Interviewer: The target is a glutaredoxin family protein from Bacteria candidate phyla, with this sequence: MSNSTPQIIVYSASWCAFCHAAKQYFDKLGVAYTERDVEQNPQYAEESVEKSGQMGIPVIDINGTVIVGFDRPKIDAALAAAKS

The starting minibinder is: SMSKITRAIAQAKYLREYGPDDPEFLAMLDQAIKVLEDFREELPEKEQDRFADAFTRHIDMFMRYVLPQ

The two are predicted to dock like this:
């Protein structure tokens, strides 16, 4: 029924300011997301690298679209696509 | 009487101009400046202070643990 509700995963760590910025942005937009802490869960670090091909965070997965870093234009485009 | 976030932006710009000449570090500074400038316009002051502190710490950690000595 609600295909307009995106599945958002944020691979993050507590030291990562860009990860906090991404979460703030999703909070501002009122969209729910799942946080996967890569430092406390090495399996999430492996997932992040498998999805993105690189070691940096955040890695943001919106309905299977993988975005590296807090890239607002790409995030906005992925969210807009999820609403259609 | 500059706000904390304005000082953090100024410090990041100073490091961008005069700090380590490492491409990954410089790219990170450009991204941090953009985020902080956006948040200065978008967030209340208490949240601006929080992100100023977070990015200042992030930059310090990058210089201390990622860049060569």
């Amino acid at each position: 029924m609600s295909n307009s509700t995106p599945q958002i995963i944020v691979y993050s760590a507590s030291w990562c300011a860009f990860c906090h910025a991404a979460k703030q942005y999703f909070d501002k937009l009122g969209v729910a997301y799942t946080e996967r802490d890569v430092e406390q869960n090495p399996q999430y670090a492996e997932e992040s690298v498998e999805k993105s091909g690189q070691m940096g965070i955040p890695v943001i997965d919106i309905n299977g679209t993988v975005i590296v870093g807090f890239d607002r234009p790409k995030i906005d485009a992925a969210l807009a696509a999820a609403k259609s | 009487s500059m706000s904390k976030i304005t000082r953090a932006i100024a410090q990041a710009k100073y490091l961008r101009e005069y700090g380590p000449d490492d491409p990954e570090f410089l790219a990170m500074l450009d991204q941090a400046i953009k985020v902080l400038e956006d948040f200065r316009e978008e967030l209340p002051e208490k949240e601006q202070d929080r992100f100023a502190d977070a990015f200042t710490r992030h930059i310090d950690m990058f210089m201390r643990y990622v860049l060569p000595q």

Designer: Every structure here is predicted, and each effect on binding comes from a calculation on the interface rather than a measurement.

Interviewer: What does the binder mutation D38E do?

Designer: D38, in helix 2, forms a salt bridge with the target's R72. With glutamate there, predicted affinity decreases sharply, and the binder cannot be placed reliably. The charge is unchanged, so the extra side-chain length may be the problem.

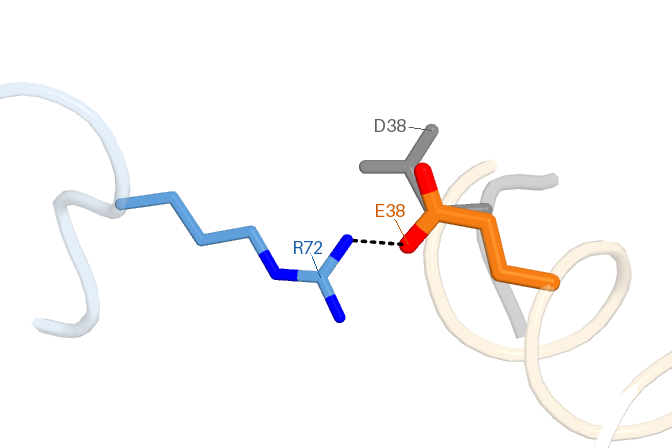
D38E beside target R72, with the old side chain gray, the new one orange and target residues blue. Throughout, dashed lines are the polar contacts of just the one model drawn; the description keeps to bonds found in a majority of the models.

Interviewer: What about Q31L/F39I/H58M?

Designer: In helix 2, Q31 touches target F18, and F39 meets target A21 and Q24. H58, in helix 3, lies against target W15, A17 and F18 and hydrogen-bonds to the A17 backbone. The design scores far below the parent, with no dependable bound structure. Methionine cannot replace that hydrogen bond, but any of the three mutations could be responsible.

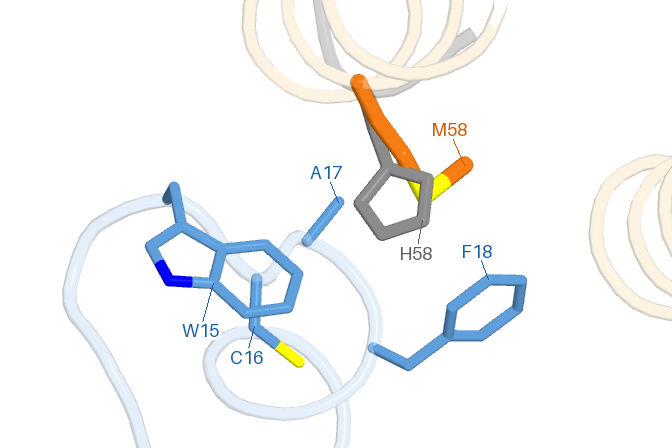
H58M laid onto the parent's pose, with target W15, C16, A17 and F18.

Interviewer: How does A32Q fare?

Designer: A32 sits in helix 2 against the target's F18. Glutamine is predicted to destabilize the complex severely, leaving its geometry uncertain. A small methyl group probably lets the helix approach the aromatic ring, where a longer, polar side chain would crowd it.

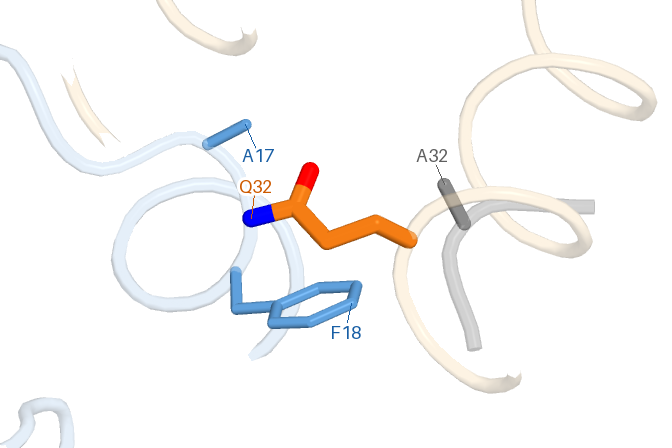
A32Q with target A17 and F18.

Interviewer: And R50E, a charge reversal?

Designer: R50, in helix 3, only grazes target Q24. Predicted affinity increases, and this design becomes the parent. E50 makes no lasting contact with the target, so contacts don't explain the gain. A negative charge may simply be more suitable near a surface carrying target K28 and R72.

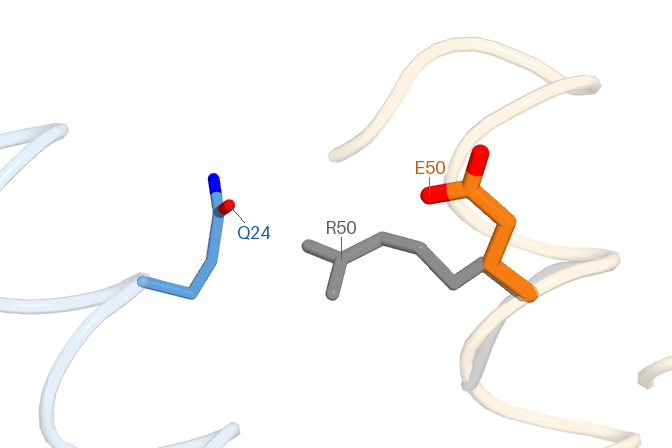
R50E with target Q24.

Interviewer: What happens with Q31W on that parent?

Designer: Q31 rests against target F18. The tryptophan design scores far lower, and no clear binding arrangement emerges. Two aromatic rings can pair well, but this one may be too bulky for the space.

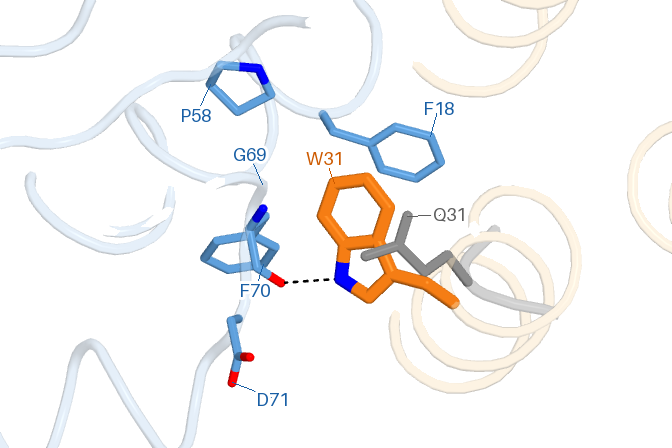
Q31W with target F18, P58, G69, F70 and D71.

Interviewer: What does M61S change?

Designer: It shortens a helix 3 side chain that leans on the target's W15. Predicted affinity decreases greatly, and the binder's position becomes unclear. Small, polar serine presumably cannot cover the tryptophan ring as methionine does, and it may also weaken the helix.

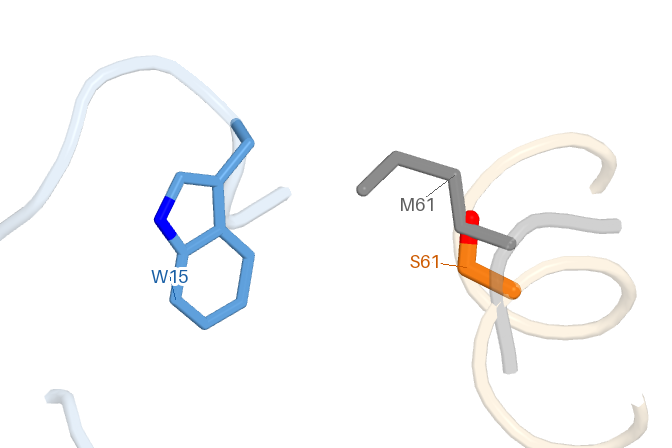
M61S with target W15.

Interviewer: How about D38F/A54L/H58F?

Designer: D38 pairs with target R72, A54 in helix 3 brushes target A17, and H58 bonds to the A17 backbone while touching target W15 and F18. Together the mutations are predicted to destabilize the complex strongly, with no trustworthy placement. Trading two polar interactions for hydrophobic bulk is a plausible cause, though the effects can't be separated.

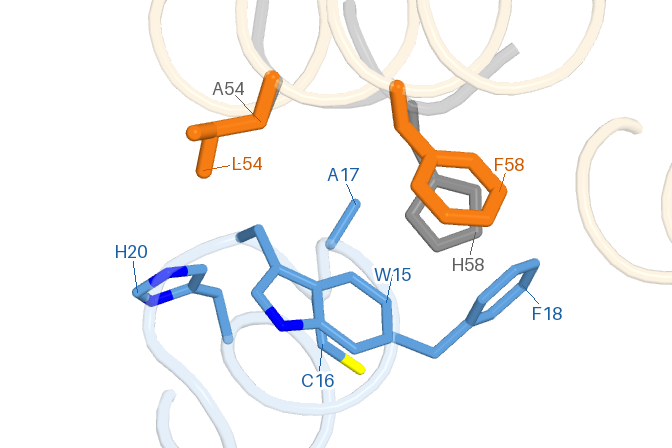
H58F and A54L laid onto the parent's pose, with target W15, C16, A17, F18 and H20.

Interviewer: And H58R alone?

Designer: This swaps the histidine against target W15, A17 and F18 for another hydrogen-bond donor. It scores far below the parent and yields no convincing complex. Arginine is probably too long to present its donor where the compact ring meets the target backbone.

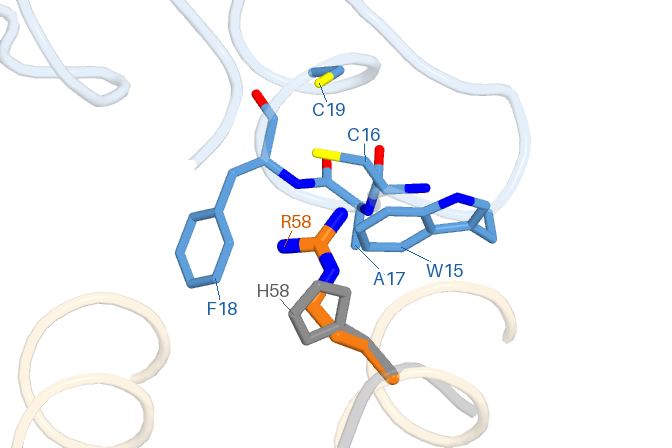
H58R laid onto the parent's pose, with target W15, C16, A17, F18 and C19.

Interviewer: What comes of D38T/F39M/L43A?

Designer: D38 bridges to target R72, F39 contacts target A21 and Q24, and L43, in the loop after helix 2, also meets Q24. There is a large decrease in predicted affinity, and the binding mode is unresolved. Removing a charge, a ring and most of a leucine together may leave this end too little to hold on with.

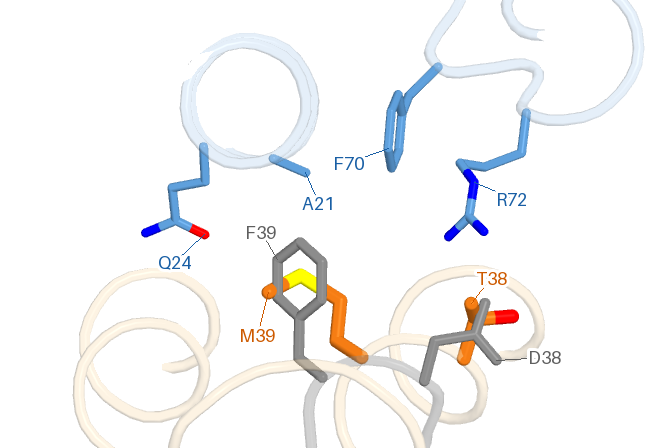
F39M and D38T with target A21, Q24, F70 and R72.

Interviewer: What about F51L/R57K/V66R?

Designer: All lie in helix 3. F51 touches target H20, A21 and Q24, while R57 and V66 have no persistent target partner. The design scores far above the parent and replaces it. L51 keeps target H20 and A21, and K57 and R66 remain unengaged.

Other contacts shift. Binder F39 trades target Q24 for Y25, binder E47 reaches Q24, and binder A54 settles against target A17. The binder loses its D38 salt bridge and M61's contact with target W15. The smaller leucine may let the helix seat better, but no design isolates it.

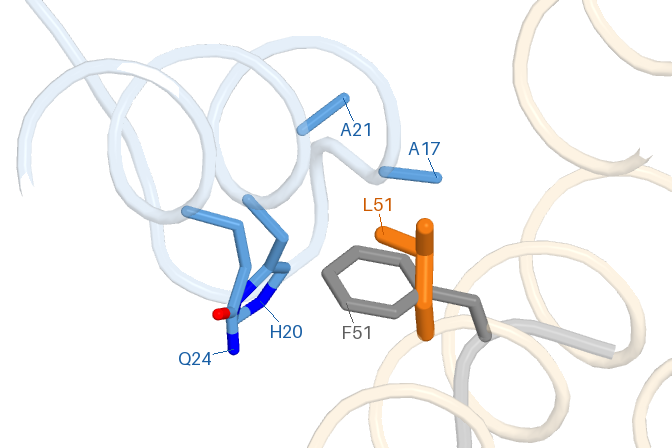
F51L with target A17, H20, A21 and Q24.

Interviewer: What does E42Q do from there?

Designer: E42, at the end of helix 2, forms salt bridges with target K28 and R72. The amide is predicted to destabilize the complex greatly. Q42 still touches K28, but both bridges disappear, as does binder H58's hydrogen bond to target A17. This suggests that the two basic residues need a charged partner.

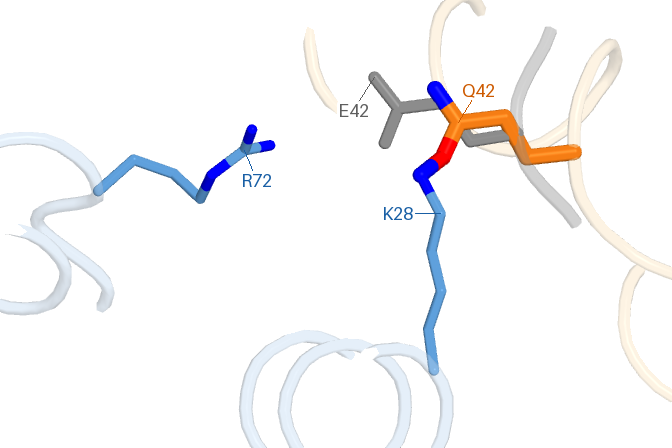
E42Q with target K28 and R72.

Interviewer: And H58L?

Designer: In this parent, H58 touches target A17 and bonds to its backbone. Predicted affinity decreases steeply. Leucine contacts target A17 and F18, but the hydrogen bond is gone, and binder M28 loses F18. Nonpolar contact apparently cannot substitute for a well-placed polar ring.

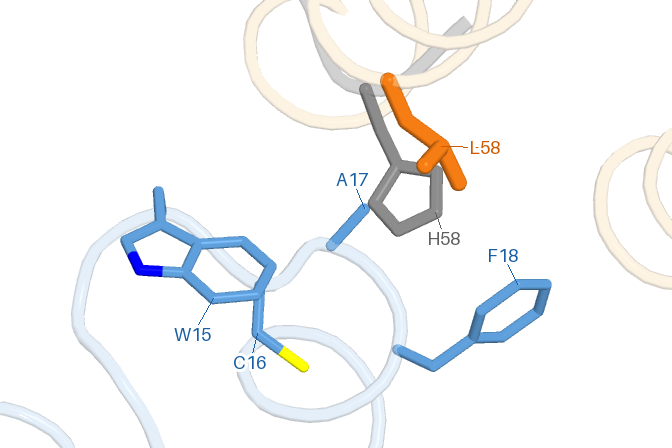
H58L with target W15, C16, A17 and F18.

Interviewer: How does F39K compare?

Designer: F39 now nestles among target A21, Y25 and F70. Lysine scores far below it, and where the binder would sit is uncertain. The likely cost is putting a charge into a largely hydrophobic patch, near the target's positive R72.

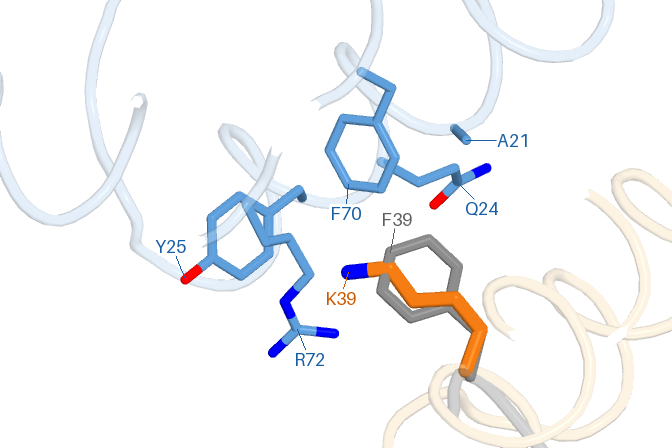
F39K laid onto the parent's pose, with target A21, Q24, Y25, F70 and R72.

Interviewer: What about E42D, which keeps the charge?

Designer: It shortens the glutamate that pairs with target K28 and R72. Predicted affinity decreases by a wide margin. D42 retains both salt bridges and still lies against K28, so the contacts offer no explanation. Perhaps the shorter reach makes their geometry less favorable.

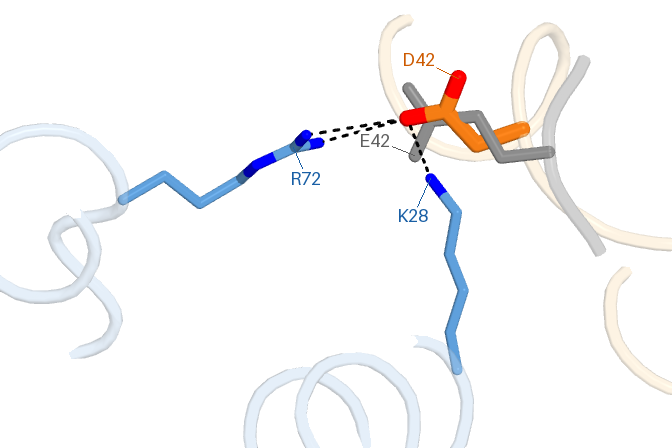
E42D with target K28 and R72.

Interviewer: What happens with F55M?

Designer: F55, in helix 3, faces target A17, F18 and A21. Methionine is predicted to stabilize the complex, and the mutation is carried forward. M55 keeps A17 and F18 but gives up A21. Binder A32 regains target F18, and binder E47's contact with target Q24 becomes a backbone hydrogen bond. A flexible hydrophobic chain may let its neighbors fit more closely than a rigid ring does.

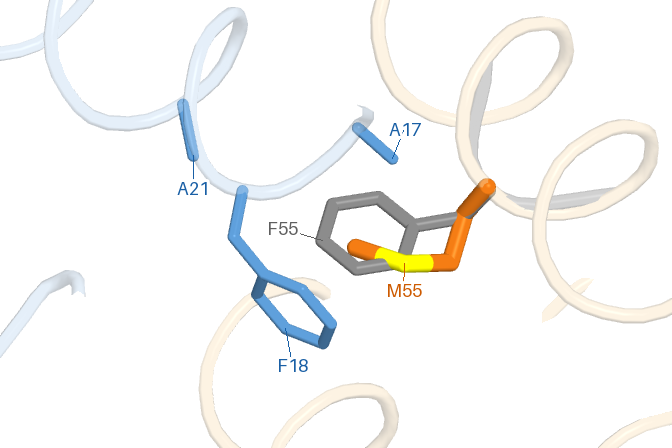
F55M with target A17, F18 and A21.

Interviewer: And F39T/E50N/H58W?

Designer: Here F39 contacts target A21 and F70, and E50 skims target H20 and Q24. H58 lies along target W15 through F18, bonding to the backbones of W15 and A17. The design scores far below the parent, without a reliable docked structure. Lost hydrophobic contact at 39, lost charge at 50 and crowding at 58 could each contribute.

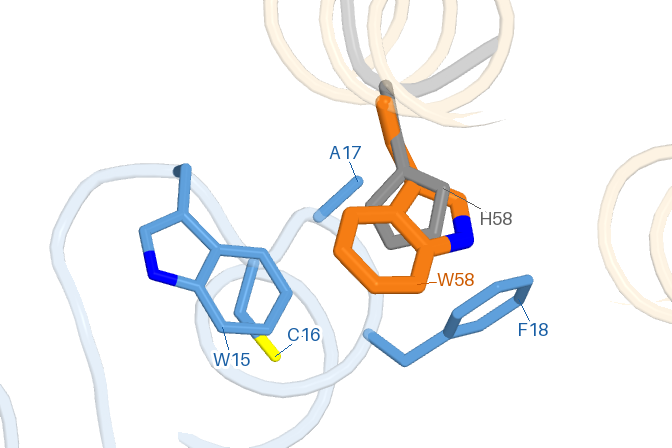
H58W laid onto the parent's pose, with target W15, C16, A17 and F18.

Interviewer: What does A10E do?

Designer: A10 is in helix 1 and has no regular contact with the target. Predicted affinity is essentially unchanged, so the parent stays. E10 finds no target partner either, which is probably why the added charge matters so little.

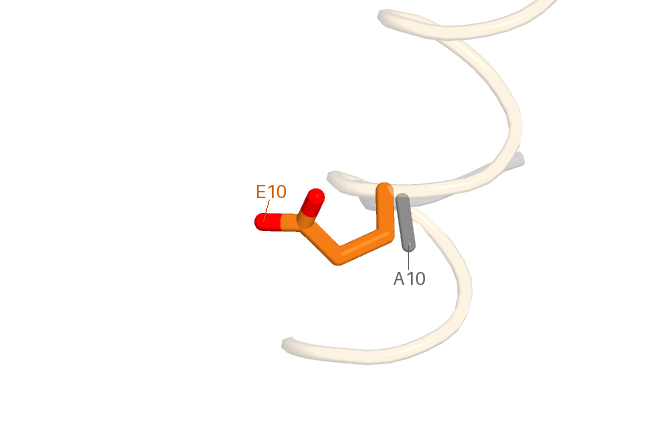
A10E, with no target residue close enough to be drawn.

Interviewer: Which design is best overall?

Designer: The one carrying R50E/F51L/F55M/R57K/V66R. It scores far above the start, and its interface is predicted with confidence. Its sequence is: SMSKITRAIAQAKYLREYGPDDPEFLAMLDQAIKVLEDFREELPEKEQDELADAMTKHIDMFMRYRLPQ

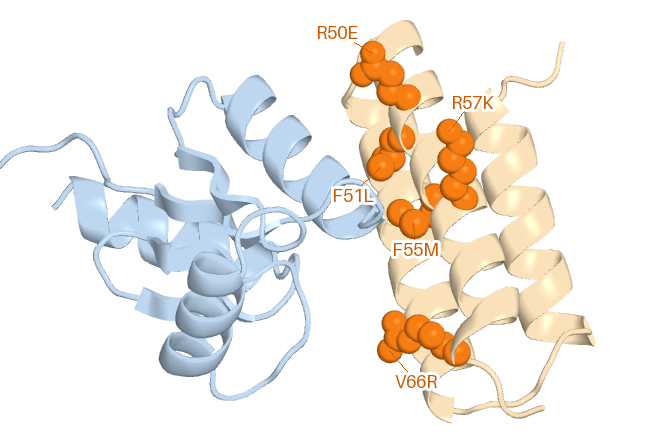
The final complex, with the target pale blue, the binder pale orange and side chains that differ from the start as orange spheres.

Interviewer: What does this target want from a binder?

Designer: The predictions favor a closely fitted hydrophobic center with a polar anchor on either side. Binder M28, Q31, A32, V35 and M55 surround target F18, with Q31 also bonding to the backbone of target F70. Binder F39 covers target A21 and F70, while L51 and A54 meet target A17, H20 and A21 between them. At the edge, binder L43 and E47 engage target Q24.

One anchor is histidine at 58, which bonds to the target backbone at W15 and A17. Every design replacing it scores far lower. The other is glutamate at 42, where both charge and length appear to matter for target K28 and R72.

The predictions also prefer methionine to phenylalanine at 55 and glutamate to arginine at 50, while leucine at 51 has support only as part of a combination. They argue against tryptophan at 31, glutamine at 32 and a positive charge at 39. They also disfavor D38E and M61S in parents where those positions touch the target, and both D38E and E42D warn against assuming that a swap is safe because it keeps the charge.